Refining a nanobody against a MepB domain protein

The nanobody covered a mixed surface on its target, a MepB domain containing protein from Actinomycetes: strands bearing aromatic side chains, loops carrying lysine and arginine, and a helical edge. All structures and outcomes described here came from a predictive model, not from measurement, and real binding may differ.

Target sequence: MTAHHETPAQPWDDPATGPVPEGLAAAKSLVFDPCGFDCPLPVAEEESADYEAYALCVNGRSVRFRAARTTPTKVGQFVTVWQRSEEGPIRPFDTGDGVDLFVIDSRDGADHGQFVFPWSVLRARDVVSRDGVGGKRGFRVYPPWAVPTSRQAERTRAWQLEHFLALPGDGSVDLDRARALYHA

Starting nanobody sequence: EVQLLESGGGEVQPGGSLRLSCAASGFTFDDADMSWYRQAPGKQREWVSTIYDGGPTMYAESVKGRFTISRDNAKNTLYLQMSSLRAEDTAVYYCAKEKDPDSGSPRLIDSWGQGTLVTVKP

Residues are numbered sequentially along each chain, not by an antibody scheme. At the start, the binder's CDR2 loop lay against target Phe78 and Arg137, CDR1 reached target Lys74 and Lys136, and CDR3 spanned the surface from target Gly134 to Arg155. Each mutant was built on the best design so far and compared with it.

1. The P56F + M58W mutant was predicted to perform far worse than the starting design. Binder Pro56 had rested on target Thr71 and Phe78, and binder Met58 on target Phe78, Thr80, Trp82 and Arg137. With both replaced, the nanobody could not be placed reliably. Two large rings may have overfilled an already occupied patch, though their separate effects were unknown. Neither substitution was kept.

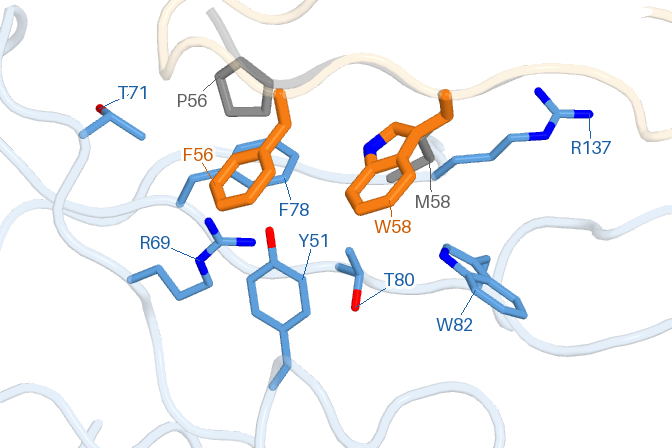
P56F + M58W laid onto the earlier pose near target Thr71, Phe78, Thr80, Trp82 and Arg137, with old side chains gray, new ones orange and target residues blue. These views use one predicted model apiece and draw its polar contacts as dashes; only those that persist from model to model count as bonds in the text.

2. For Y52W + D102Q, the modelled interface bound worse, and the pair was dropped. At binder position 52, tryptophan preserved tyrosine's packing against target Phe78, Arg137 and Gly138 but lacked its hydrogen bond to the Gly138 backbone. Binder Asp102 had formed a salt bridge with target Arg155, whereas the neutral glutamine lay against target Gln152 and hydrogen bonded to Thr156. Elsewhere, binder Asp33 lost its salt bridge to target Lys136, and binder Met58 traded target Phe78 and Thr80 for Ile90. Either substitution could have caused this wider disturbance.

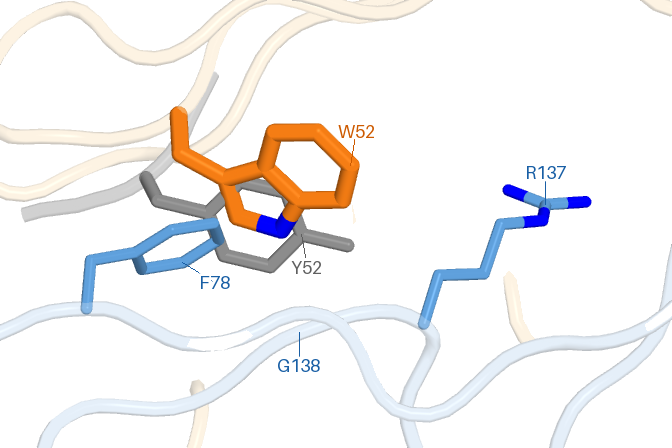
Y52W beside target Phe78, Arg137 and Gly138.

3. D102H was computed to be strongly detrimental and was discarded. It removed the binder carboxylate that had paired with target Arg155, and no dependable arrangement of the complex emerged to show new contacts. Histidine is larger than aspartate and usually uncharged, so it probably suited this arginine-bearing edge of the target poorly.

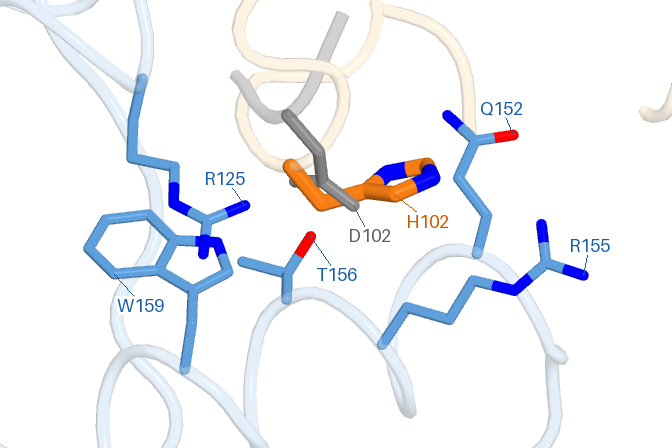
D102H laid onto the earlier pose among target Arg125, Gln152, Arg155, Thr156 and Trp159.

4. The E98T form was predicted to perform far worse than the best design so far. Binder Glu98 had made a salt bridge with target Lys136, while the short, neutral threonine found no lasting partner. The same lysine also lost its salt bridge to binder Asp33 and its hydrogen bond to the backbone of binder Lys99. One substitution thus undid a small network, suggesting that the glutamate held the lysine in position for its other partners. Glu98 was retained.

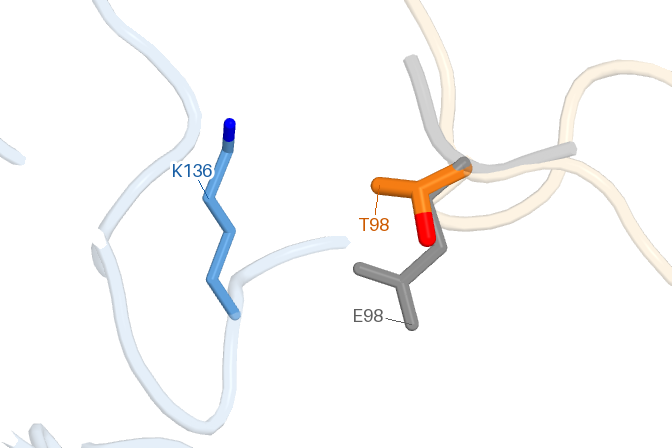
E98T next to target Lys136.

5. With P101I + P106Y, the interface was expected to bind better. Binder Pro101 had only skimmed the target, but isoleucine settled against target Val127 and Lys136, whose hydrocarbon portions suit a branched nonpolar side chain. Binder Tyr106 kept proline's backbone hydrogen bond with target Gly134 and added packing against Arg123 and Val133. Binder Asp102 switched its salt bridge from target Arg155 to Arg125, and binder Ser103 and Gly104 gained hydrogen bonds to target Asp126. Removing two rigid prolines may have let CDR3 fit more closely. Both substitutions were carried forward.

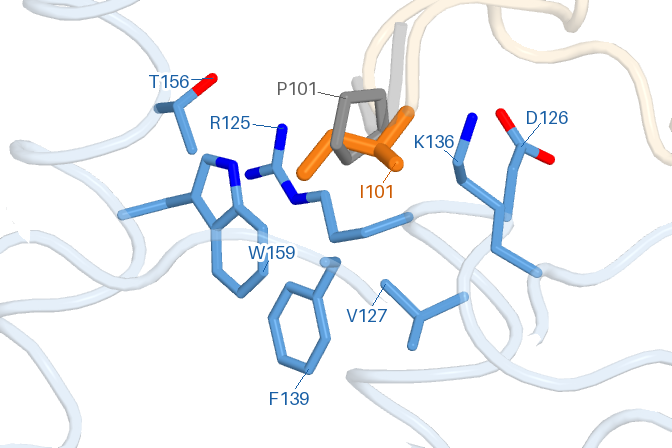
P101I among target Arg125, Asp126, Val127, Lys136, Phe139, Thr156 and Trp159.

6. For E98R + L108Y, the computed verdict was strongly detrimental. Binder Arg98 gained a salt bridge to target Asp126 and a hydrogen bond to the Gly135 backbone, but it put a positive charge beside target Lys136, formerly the glutamate's partner. Binder Leu108 had contacted target Gly134 and Lys136, whereas tyrosine contacted Gly134 and Asp126. The links from binder Asp33 and Lys99 to the lysine disappeared again, as did the bond from binder Ser103 to target Asp126. The new contacts apparently could not repay the charge reversal, and the pair was rejected.

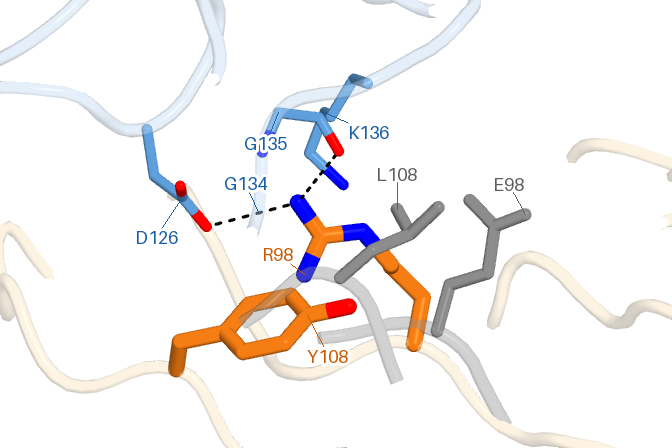
E98R + L108Y near target Asp126, Gly134, Gly135 and Lys136, with the old binder laid onto the new pose.

7. The I101W form performed far worse in the model than the best design so far. Binder Ile101 had fitted against target Val127 and Lys136, but tryptophan left the nanobody's placement uncertain. The likeliest reading was that this site had room for a medium side chain and not for a rigid double ring. Isoleucine stayed.

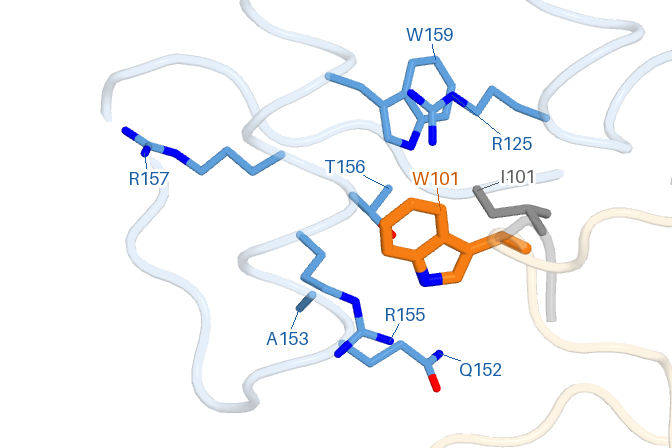
I101W laid onto the earlier pose near target Arg125, Gln152, Arg155, Thr156 and Trp159.

8. For Y106N, predicted binding improved, and asparagine was carried forward. Binder Tyr106 had leaned on target Arg123 and Val133 and shared a backbone hydrogen bond with Gly134, while asparagine only brushed these residues. Binder Asp102 gained packing against target Trp159, and binder Ser103 lost its bond to target Asp126. These contacts did not clearly explain the gain, but the aromatic ring was evidently dispensable.

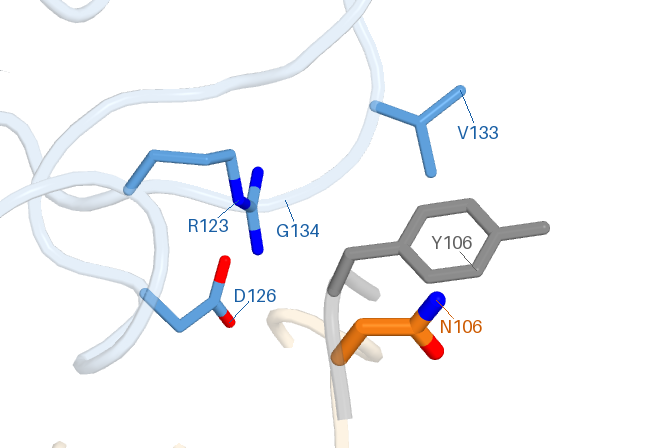
Y106N beside target Arg123, Asp126, Val133 and Gly134.

9. Y52I + S105G was predicted to be highly detrimental and was set aside. Binder Ile52 still touched target Phe78 but gave up tyrosine's contacts with Arg137 and Gly138. Binder position 105 only grazed target Asp126, whether serine or glycine. New hydrogen bonds joined binder Tyr37 to target Arg137 and binder Gly54 to target Thr71, but binder Pro56 and Met58 each lost some packing. A flat ring probably spanned this patch better than a branched chain, although glycine could also have loosened CDR3.

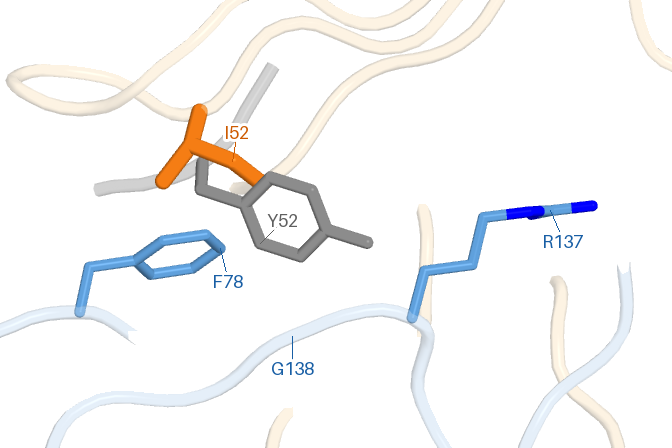
Y52I beside target Phe78, Arg137 and Gly138.

10. The E98Q + L108N form was expected to perform far worse than the best design so far. Glutamine has nearly the shape of glutamate without the charge, and at binder position 98 the salt bridge to target Lys136 dwindled to a faint touch. Binder Asp33 and Ile101 also lost their hold on that lysine. Binder Leu108 had by then been only loosely engaged, whereas asparagine lay against target Gly134 and hydrogen bonded to the Gly135 backbone. Together with E98T, this pointed to the missing charge as the main cost. Neither substitution was kept.

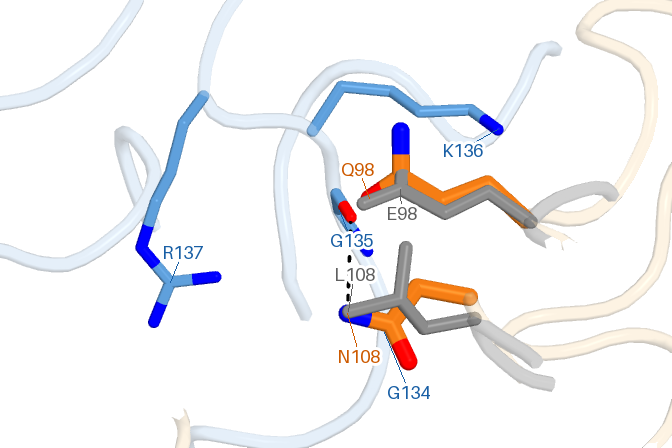
E98Q + L108N alongside target Gly134, Gly135, Lys136 and Arg137.

11. For R107N, the modelled interface bound about as well as before. Neither arginine nor asparagine at binder position 107 made a persistent contact with the target, which plausibly explained why changing both size and charge mattered so little. Arg107 remained.

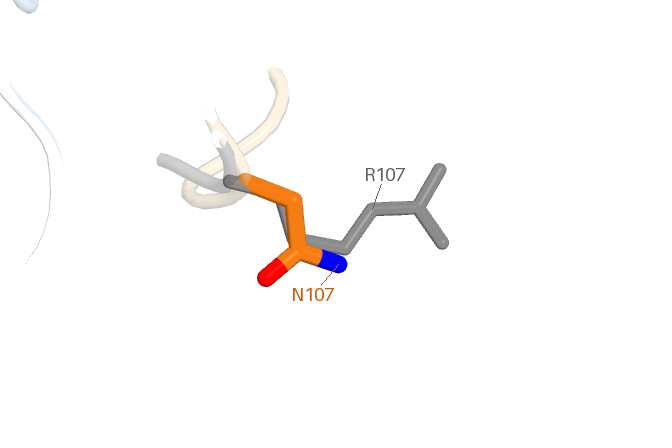
R107N, with no target residue close enough to be drawn.

12. For D30G + Y52R, the predicted verdict was strongly detrimental. Binder Asp30 had been in only marginal contact with target Lys74, while binder Tyr52 had covered target Phe78, Arg137 and Gly138. The mutant gave no trustworthy bound structure. Arginine may have been repelled by target Arg137 and Arg140 while failing to replace the ring's packing, but the glycine could have contributed too. The pair was dropped.

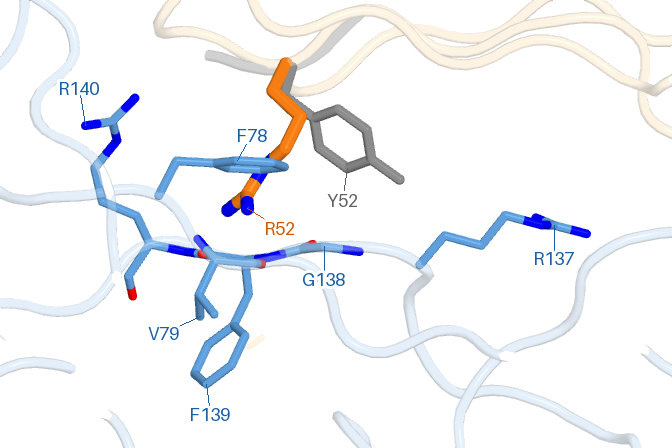
Y52R laid onto the earlier pose near target Phe78, Arg137, Gly138 and Arg140.

13. The Y52F + M58E form was predicted to outperform the best design so far, and both substitutions were adopted. Binder Phe52 kept the ring against target Phe78, Arg137 and Gly138, though it gave up tyrosine's hydrogen bond. Binder Glu58 lay against target Trp82 and Ile90, where methionine had contacted Phe78, Thr80, Trp82 and Arg137. Target Arg137 gained hydrogen bonds from binder Ser35 and Tyr37, and binder Trp47 left that arginine for target Pro89. Binder Asp53 and Ile101 lost some packing. The benefit may have come from a more polar setting for the arginine, but neither substitution could be credited alone.

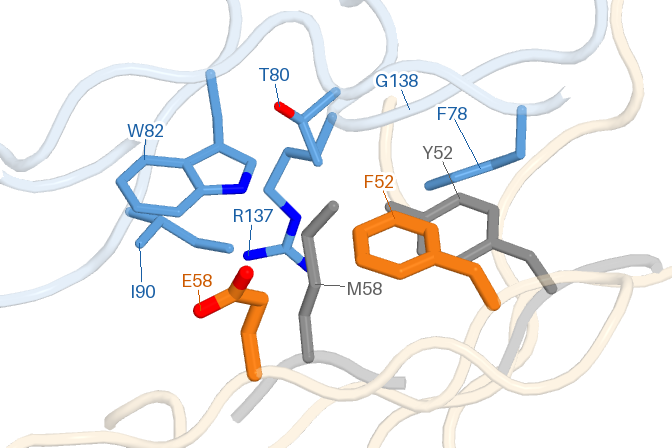
Y52F + M58E among target Phe78, Thr80, Trp82, Ile90, Arg137 and Gly138.

14. With K99Q + S105H, computed binding was far worse, so neither was kept. Binder Lys99 had formed a salt bridge with target Asp126, packed against Asp126 and Lys136, and made hydrogen bonds with both and with Gly135. Binder Ser105 had scarcely reached target Asp126. The mutant could not be positioned with any certainty. Losing lysine's charge and reach was the more obvious explanation, although an effect of the bulkier histidine was not excluded.

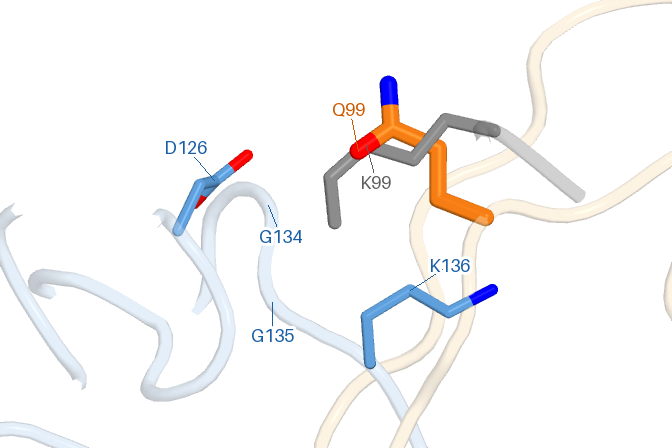
K99Q laid onto the earlier pose beside target Asp126, Gly134, Gly135 and Lys136.

15. S35I + R107S was modelled as detrimental and was not adopted. Binder Ser35 had hydrogen bonded to target Arg137, which isoleucine, lacking a hydroxyl, merely brushed. Binder position 107 was peripheral before and after. Binder Glu98 gained a bond to the target Arg137 backbone, but binder Thr50 lost its bond to that arginine, binder Lys99 its packing against target Lys136, and binder Asp102 its bond to target Thr156. Since R107N had been neutral, the lost hydroxyl at position 35 seemed the likelier cause.

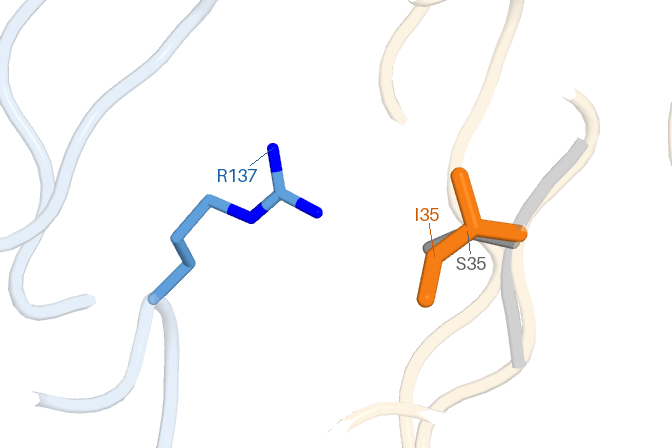
S35I next to target Arg137.

The best design overall was mutant 13, which carried Y52F + M58E + P101I + P106N relative to the start. It was predicted to bind far better than the starting nanobody, and its interface was modelled with confidence.

Final nanobody sequence: EVQLLESGGGEVQPGGSLRLSCAASGFTFDDADMSWYRQAPGKQREWVSTIFDGGPTEYAESVKGRFTISRDNAKNTLYLQMSSLRAEDTAVYYCAKEKDIDSGSNRLIDSWGQGTLVTVKP

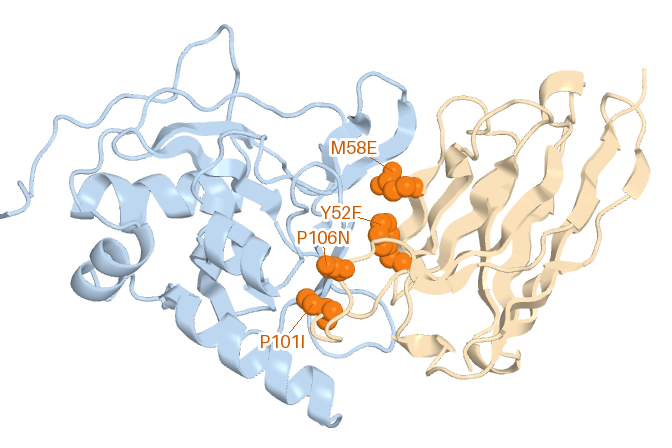
The whole final complex, with the target pale blue, the binder pale orange and side chains that differ from the start as orange spheres.

The predictions favored a binder that met this target's charges with opposite ones. The clearest case was binder Glu98, which joined Asp33 in holding target Lys136 and finally reached Arg137 as well; every mutant lacking it fared far worse. Binder Lys99 paired with target Asp126, and binder Asp102 with target Arg125. Binder Asp30, Asp31 and Asp53 gathered around target Lys74, though their individual importance was untested. Hydroxyl groups on binder Ser35, Tyr37 and Thr50 supplied hydrogen bonds to target Arg137.

For packing, the predictions favored moderate size on the binder: a single aromatic ring at 52 against target Phe78, proline at 56, and isoleucine at 101 against target Val127 and Phe139. Glutamate suited binder position 58 alongside Phe52, and asparagine was preferred to tyrosine at 106. The binder changes to avoid were neutralizing or reversing the charge at 98, histidine at 102 and tryptophan at 101. Paired substitutions also argued, less directly, against large rings at 56 and 58 together, losing the ring at 52, removing the charge at 99 and placing a nonpolar side chain at 35.